# A nanobody against a colicin D immunity domain protein

Let's begin with the surface the nanobody covered: a patch of helices and connecting loops, where acidic side chains lay among exposed leucine, methionine and proline. It belongs to our target, a colicin D immunity protein domain-containing protein from Bacteroidota.

Here is the target: MDKVGIWKKYEMFDLFKDLEQAEEVLSKLTGGSSNNFNSVEDFYNAFVEELYDLKGQNVPNFEQICLWFAPTSAWDDFVGLDGMELANRIYERAEKWNKNNL

And here is the starting nanobody: QLQLVESGGGLVQAGGSMRLSCAASGFSDILYVGWHRQAPGKQRELVAKILLDSTYYDDSVKGRFTISRDNTKNTVYLQMNSLKVEDTAVYYCAAMTAARGRREEYWGQGTQVTVSS

Folding the sequences together gives this model.
């Protein structure tokens, strides 16, 4: 694995670390609604399933993560200002990964 | 330049009413607007917010305070009724945007609300 491949592996690990933090945030919330989910519990269940699927991919495709974490998307509906920094980091990393690897 | 300016604060008797205004200038795409308050010696707390078309109120103000928005004037209001001495605080307007692809928060300088018994 060359130096570029090593950097991409570390960036993927950082993104999964952020996604696990997001899972924990969602696990503590109840209620709410958005256009795509009737409750944060429904979003949490979908998020956990997606994270499991991503971990099984050799070259993960973070398209669904980009959709959920884009500004005004599902994450903002349920979490708001308190989750803004984490969402910025996830969205930027996921978008960059997909652009560079897919 | 992006700017939030609060107005409408001041001194009011307990049981009275007051309306705060927050004028937003330079914003093209506001995702979230809200009112927060900070009483002396306490942490800043969320009072009420609008995210897109949904509203939220802290339990301590439900039924007494109303947040509203005039999109034509790019202005957010907090109508405060049945005011209590405990409502005494500096009230801050906050907004979240993502016009540059990254969420950014903005805060006004605050307006003092003092409720006397």

Every structure and outcome I describe came from a structural model, so treat them as plausible predictions, untested by experiment. Numbering runs sequentially along each chain, without an antibody scheme.

At the start, the nanobody met the target with Leu31 and Tyr32 from its CDR1 loop, Leu51 from CDR2, and Met96, Ala98, Arg102, Arg103 and Glu105 from CDR3. Each variant was made from the best nanobody so far, which I'll call the template, and was compared with it.

## 1. Arg103→Glu and Glu105→His

The first variant combined Arg103→Glu and Glu105→His in CDR3, and it was predicted to bind worse. Look at what Arg103 had been doing on the target: it formed a salt bridge with Asp76, hydrogen-bonded to Asn88 and the backbone of Phe69 and Ala70, and lay against Pro71, Met84 and Ala87. Glu105 had rested on the target's Met84.

The variant could not be placed reliably. Repulsion between Glu103 and the target's Asp76 seemed a likely cause, but the mutations came together, so neither could take all the blame.

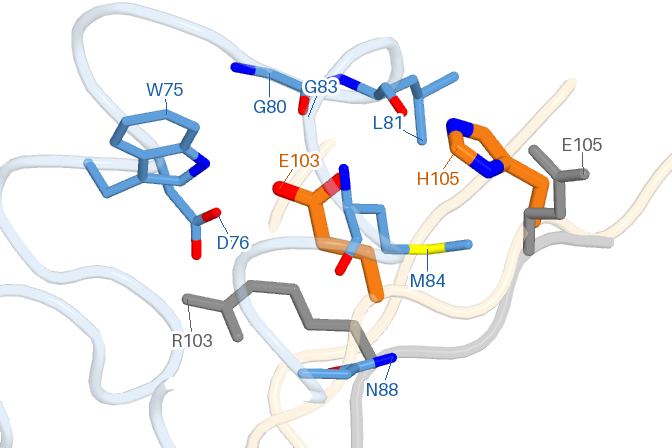
Arg103→Glu and Glu105→His laid onto the template's pose, with old side chains in gray, new ones in orange, and target residues including Asp76, Met84 and Asn88 in blue. Each close-up shows one of several predicted models, with close polar atoms joined by dashes; a bond that most other predictions lack is treated as absent in the text.

## 2. Arg103→Pro

With Arg103→Pro alone, computed binding went down, and no dependable binding arrangement emerged. Proline has neither arginine's reach nor its charge, and it restricts the backbone, which here had its own hydrogen bond to the target's Asn88. Any of these differences could have mattered.

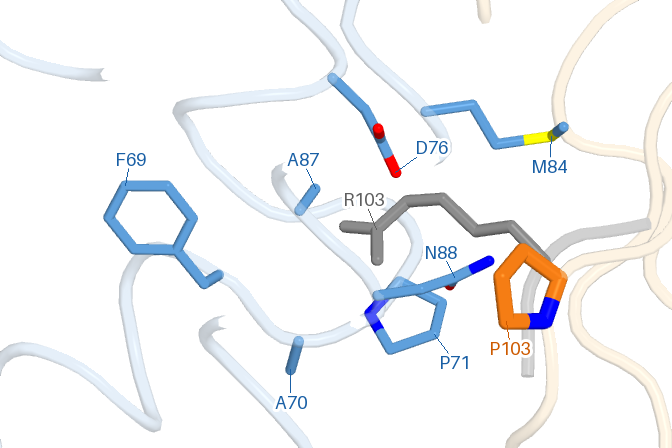
Arg103→Pro overlaid on the template's pose, near the target's Pro71, Asp76 and Asn88.

## 3. Tyr32→Arg and Arg102→Tyr

Pairing Tyr32→Arg in CDR1 with Arg102→Tyr in CDR3 was expected to hurt. Tyr32 had leaned on the target's Leu81, while Arg102 had touched the target's Asn88 and formed a salt bridge with its Glu92. The new contacts were uncertain. Putting a charge beside a leucine and removing one from beside a glutamate could each have been costly. The starting design remained the template.

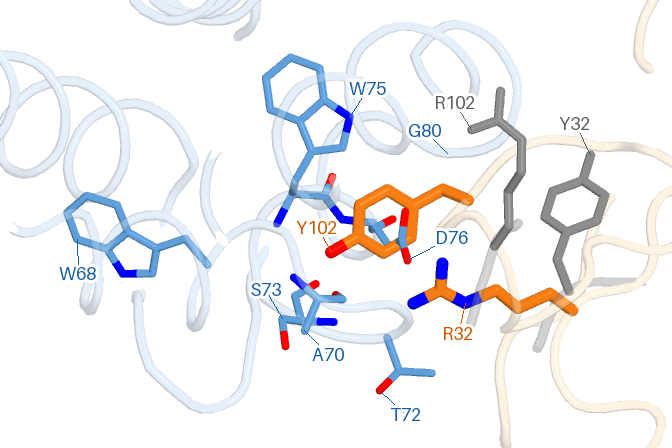
Tyr32→Arg and Arg102→Tyr superimposed on the template's pose, with target residues including Thr72, Trp75 and Asp76.

## 4. Glu105→Gly

Next came Glu105→Gly in CDR3, and computed binding went up. The glutamate had sat against the target's Met84, whereas glycine only grazed that residue and Leu81. Elsewhere, the nanobody's Lys49 gained a hydrogen bond to the backbone of the target's Asp76.

Why might losing a side chain help? My reading is that glutamate was a poor partner for these nonpolar residues on an already acidic surface, and that removing it let the nanobody settle more comfortably. This variant became the template.

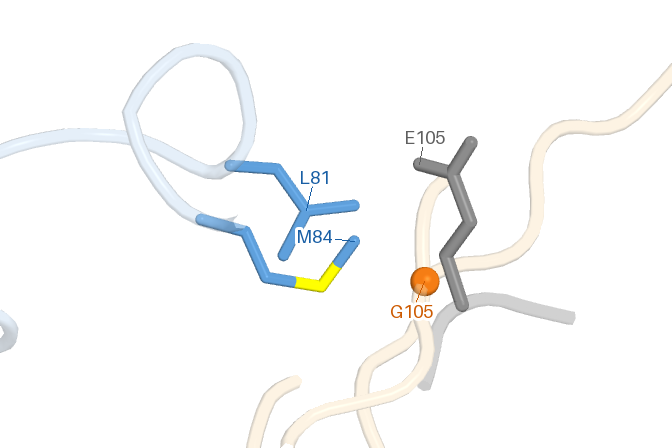
Glu105→Gly beside the target's Leu81 and Met84.

## 5. Arg103→Glu

Arg103→Glu, this time by itself, was predicted to bind far worse. The model found no convincing placement. Glutamate cannot donate the side-chain hydrogen bonds that arginine gave the target's backbone, and it would face the target's Asp76 with a like charge. So this mutation was damaging without any help from His105.

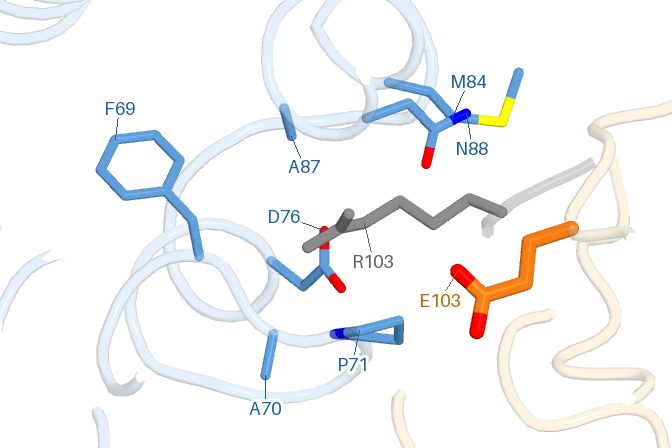
Arg103→Glu laid onto the template's pose, among the target's Phe69, Ala70, Asp76 and Asn88.

## 6. Gly101→Pro

After Gly101→Pro in CDR3, computed binding went down sharply. Glycine had only brushed the target's Pro71, Asn88 and Tyr91, and the variant's position on the target was unresolved. With so little contact to lose, I suspect the loop's shape: glycine permits backbone angles that proline forbids.

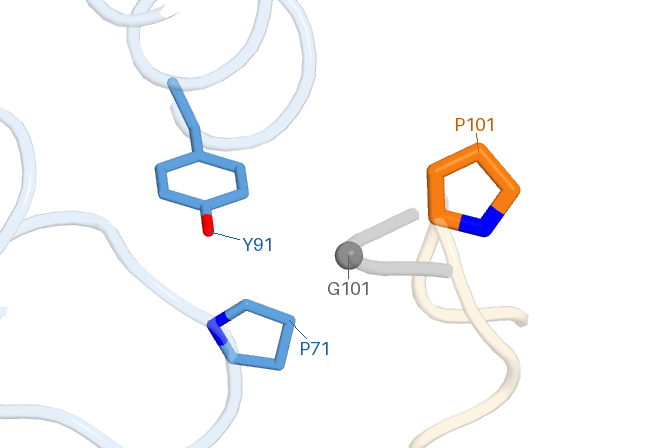
Gly101→Pro near the target's Pro71 and Tyr91.

## 7. Gly105→Tyr

Gly105→Tyr was expected to hurt badly. Where glycine had scarcely met the target's Leu81 and Met84, tyrosine gave no trustworthy complex. An aromatic ring might look a good match for those greasy neighbors, but there was probably too little room for one.

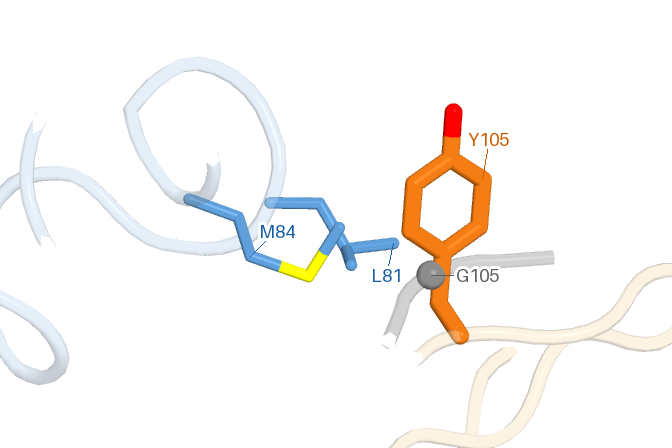
Gly105→Tyr with the target's Leu81 and Met84.

## 8. Gly105→Asn

The Gly105→Asn variant was predicted to bind worse. Asparagine made fuller contact with the target's Met84 than glycine had, but the nanobody's Arg103 lost its packing against the target's Ala87. Even a modest side chain here seemed to disturb the nearby arginine, so an added contact was no guarantee of a better interface.

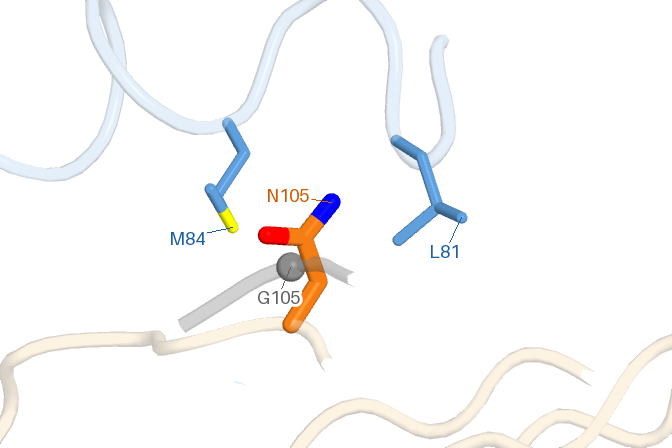
Gly105→Asn next to the target's Leu81 and Met84.

## 9. Leu51→Phe and Gly105→Gln

Together, Leu51→Phe in CDR2 and Gly105→Gln in CDR3 sent computed binding far down. Leu51 had fitted against the target's Asp76 and Asp77, and Gly105 had made little contact. The variant had no reliable placement. Both mutations added bulk, so crowding at either site was plausible, but I can't separate their effects.

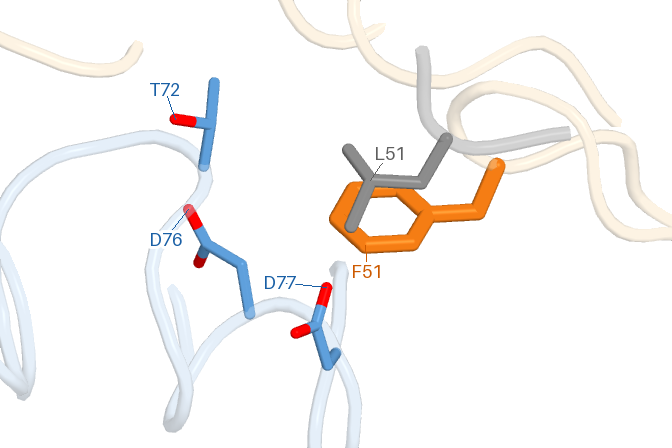
Leu51→Phe by the target's Thr72, Asp76 and Asp77.

## 10. Gly105→Phe

With Gly105→Phe, the nanobody was predicted to bind much worse. Glycine's light touch on the target's Leu81 and Met84 gave way to an uncertain complex. Because phenylalanine fared like tyrosine, the trouble presumably lay in the ring's bulk and had little to do with tyrosine's hydroxyl.

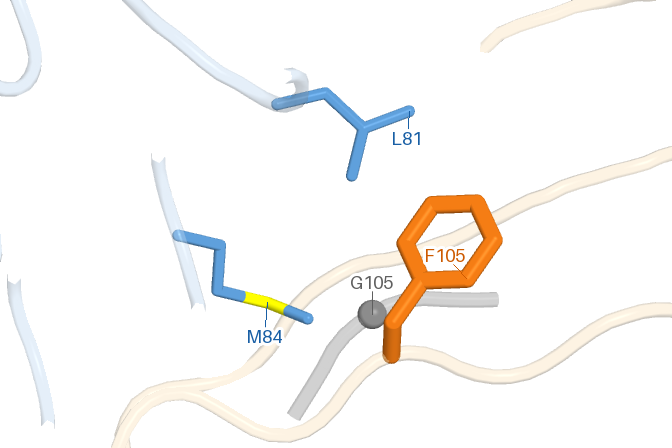
Gly105→Phe alongside the target's Leu81 and Met84.

## 11. Glu104→Tyr

One position earlier in CDR3, Glu104→Tyr was expected to help. Both old and new residues merely skimmed the target's Met84, so the contacts didn't explain the gain. Removing a negative charge near an acidic target was one possibility. The template now carried Tyr104 as well as Gly105.

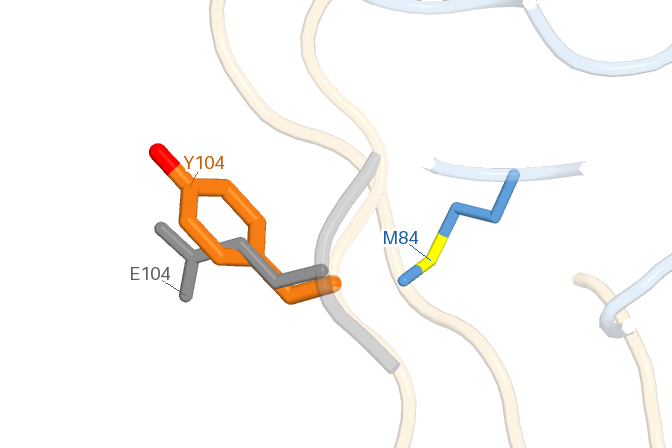
Glu104→Tyr near the target's Met84.

## 12. Met96→Arg

Met96→Arg, early in CDR3, brought computed binding down steeply. Methionine had nestled against the target's Leu81, and with arginine the model could not settle on an arrangement. Acidic as the target was, this spot was nonpolar, and burying a long, charged side chain there was probably expensive.

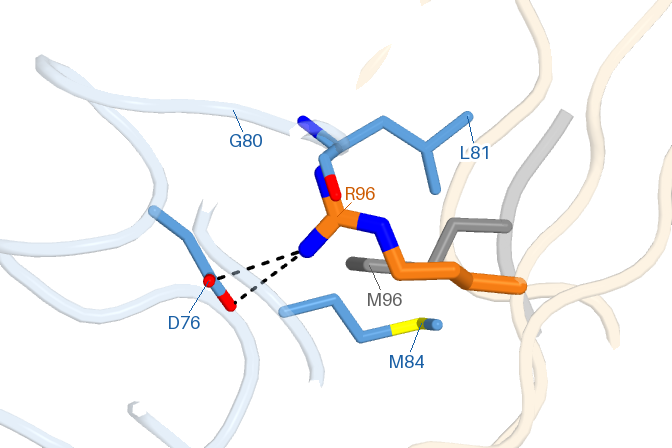
Met96→Arg with the target's Asp76, Gly80, Leu81 and Met84.

## 13. Leu31→Gln

Over in CDR1, the Leu31→Gln variant was predicted to bind worse. Glutamine still touched the target's Thr72, just as leucine had. The losses appeared in CDR2: Lys49 gave up its hydrogen bonds to the backbone of the target's Asp76 and Asp77, and Leu52 came away from the target's Thr72. The nonpolar Leu31 may therefore have helped hold the neighboring loop in place.

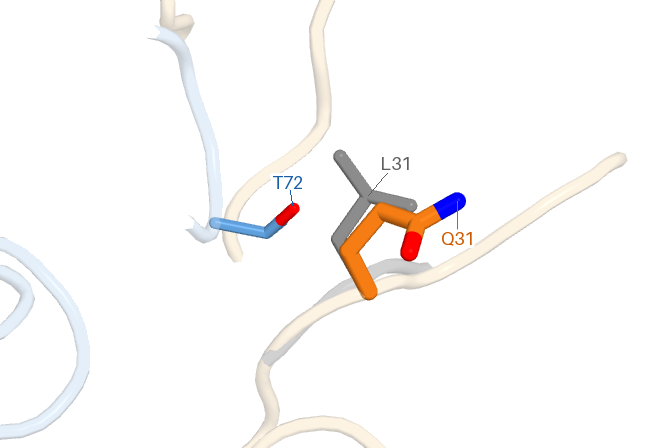
Leu31→Gln beside the target's Thr72.

## 14. Arg103→His

Arg103→His was expected to hurt a great deal, and here we could see what changed. Histidine kept the packing against the target's Pro71, Met84 and Asn88, and hydrogen-bonded to its Asp76 and Asn88. Gone were the salt bridge, the contact with the target's Ala87, and the bonds to its backbone at Phe69 and Ala70. A shorter, mostly neutral side chain could apparently occupy the site without satisfying it.

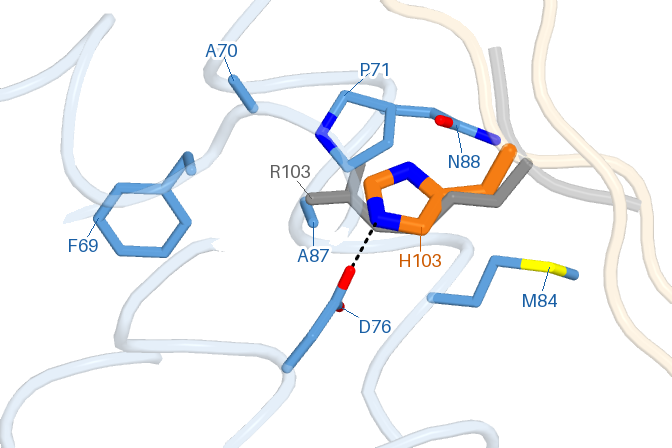
Arg103→His among the target's Phe69, Ala70, Asp76, Ala87 and Asn88.

## 15. Gly101→Pro

Gly101→Pro came up again, now alongside Tyr104, and computed binding went down heavily. Proline pressed against the target's Tyr91, which glycine had hardly reached. But the nanobody's Leu52, Met96 and Arg103 lost their packing against the target's Thr72, Leu81 and Asn88, respectively. That fitted the idea of a constrained loop shifting the wider interface.

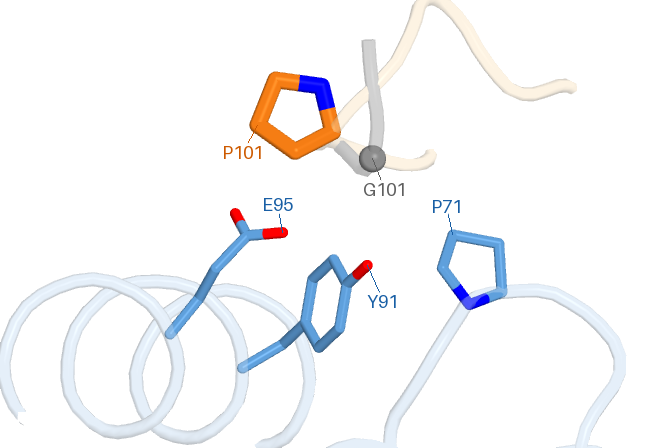
Gly101→Pro with the target's Pro71, Tyr91 and Glu95.

## 16. Met96→Trp

The Met96→Trp variant was predicted to bind far worse. In the template, methionine lay against the target's Leu81, while tryptophan also reached its Thr72, Asp76 and Met84. Those contacts alone didn't account for the drop. Perhaps the rigid ring crowded the target residues that the nanobody's Arg103 also used.

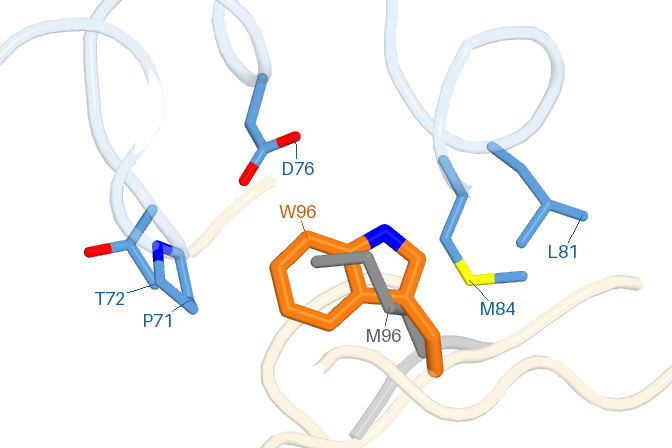
Met96→Trp amid the target's Thr72, Asp76, Leu81 and Met84.

## 17. Ala98→Val and Gly101→Phe

With Ala98→Val and Gly101→Phe, both in CDR3, computed binding went up. Valine kept alanine's contact with the target's Pro71, and phenylalanine, like glycine, only glanced off the target's Pro71 and Tyr91.

The gains were in the nanobody's framework. His36 now met the target's Leu81 and hydrogen-bonded to its backbone, and Arg44 formed a salt bridge with the target's Asp82. Meanwhile, the nanobody's Tyr32 left the target's Leu81, and Leu51 left the target's Asp77. This suggested a shift in how the nanobody sat, though neither mutation could be credited alone. Both joined the template.

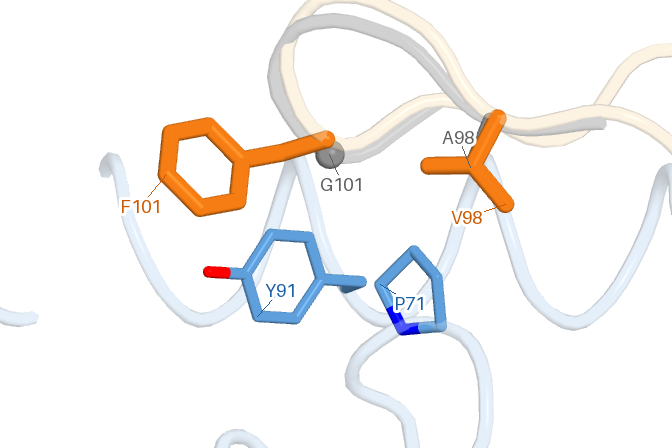
Ala98→Val and Gly101→Phe near the target's Pro71 and Tyr91.

## 18. Phe101→Leu and Arg103→Lys

The combination of Phe101→Leu and Arg103→Lys was expected to hurt severely, and it yielded no credible binding arrangement. Phe101 had made only marginal contact, so I lean toward Lys103 as the cause, although this variant didn't isolate it. Lysine keeps the positive charge but lacks the flat, branched head with which arginine could engage the target's Asp76 and backbone at once.

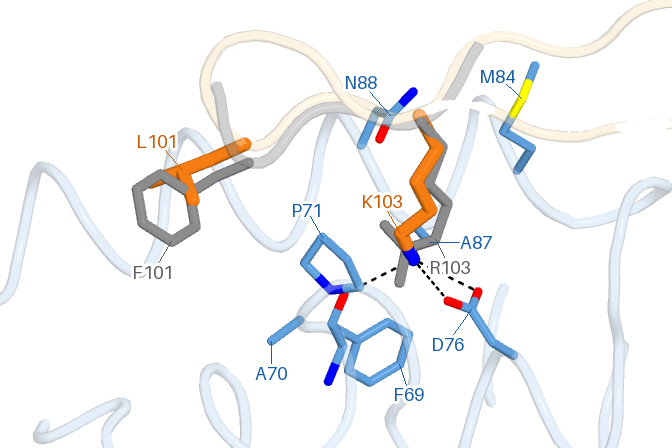
Phe101→Leu and Arg103→Lys with the target's Phe69, Ala70, Pro71 and Asp76.

## 19. Leu51→Val

Leu51→Val, in CDR2, was predicted to bind much worse. Leucine had sat against the target's Thr72 and Asp76, while valine hardly reached its Asp76 and Asp77. The nanobody's Met96 regained contact with the target's Met84, but His36 and Arg44 in the framework lost their hold on the target's Leu81 and Asp82. Removing a single carbon seemed enough to change how the nanobody was seated.

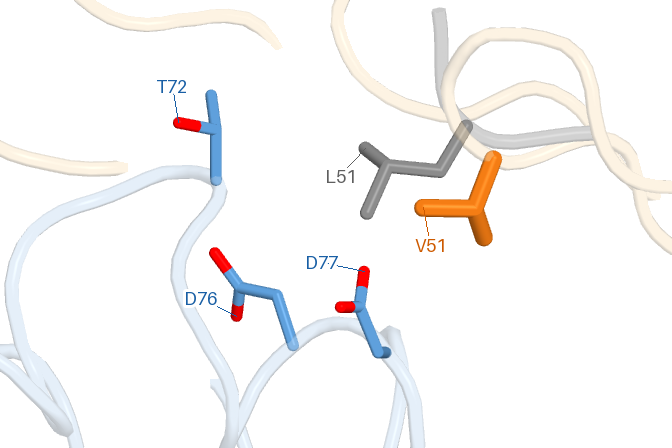
Leu51→Val beside the target's Thr72, Asp76 and Asp77.

## What this target wants from a binder

The best design overall was variant 17, carrying Ala98→Val, Gly101→Phe, Glu104→Tyr and Glu105→Gly. It was predicted to bind far better than the start, and its interface was modelled with confidence.

Here is its sequence: QLQLVESGGGLVQAGGSMRLSCAASGFSDILYVGWHRQAPGKQRELVAKILLDSTYYDDSVKGRFTISRDNTKNTVYLQMNSLKVEDTAVYYCAAMTVARFRRYGYWGQGTQVTVSS

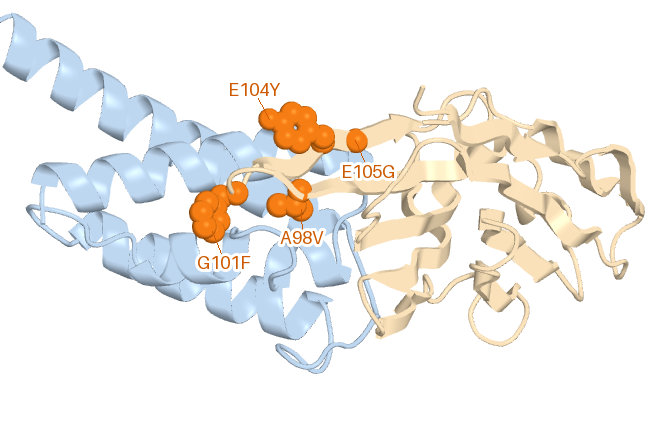
The whole final complex, with the target in pale blue, the nanobody in pale orange, and side chains that differ from the start as orange spheres.

So what should you take home? Above all, the predictions favored arginine at nanobody position 103, with the length, charge and hydrogen-bond donors to engage the target's Asp76, Asn88 and backbone at Phe69 and Ala70. Beside it, Arg102 paired with the target's Glu85 and Glu92, while Lys49 and Arg44 supplied further polar contacts, though none of these was varied alone.

They also favored medium-sized nonpolar side chains: Met96 against the target's Leu81, Leu51 against its Thr72 and Asp76, and Leu31 in CDR1. In the rest of CDR3, they preferred glycine at 105, tyrosine over glutamate at 104, and Val98 with Phe101 as a pair.

And they argued against replacing Arg103, putting proline at 101, placing arginine or tryptophan at 96, shortening Leu51, swapping Leu31 for polar glutamine, or adding a side chain at 105, especially an aromatic one.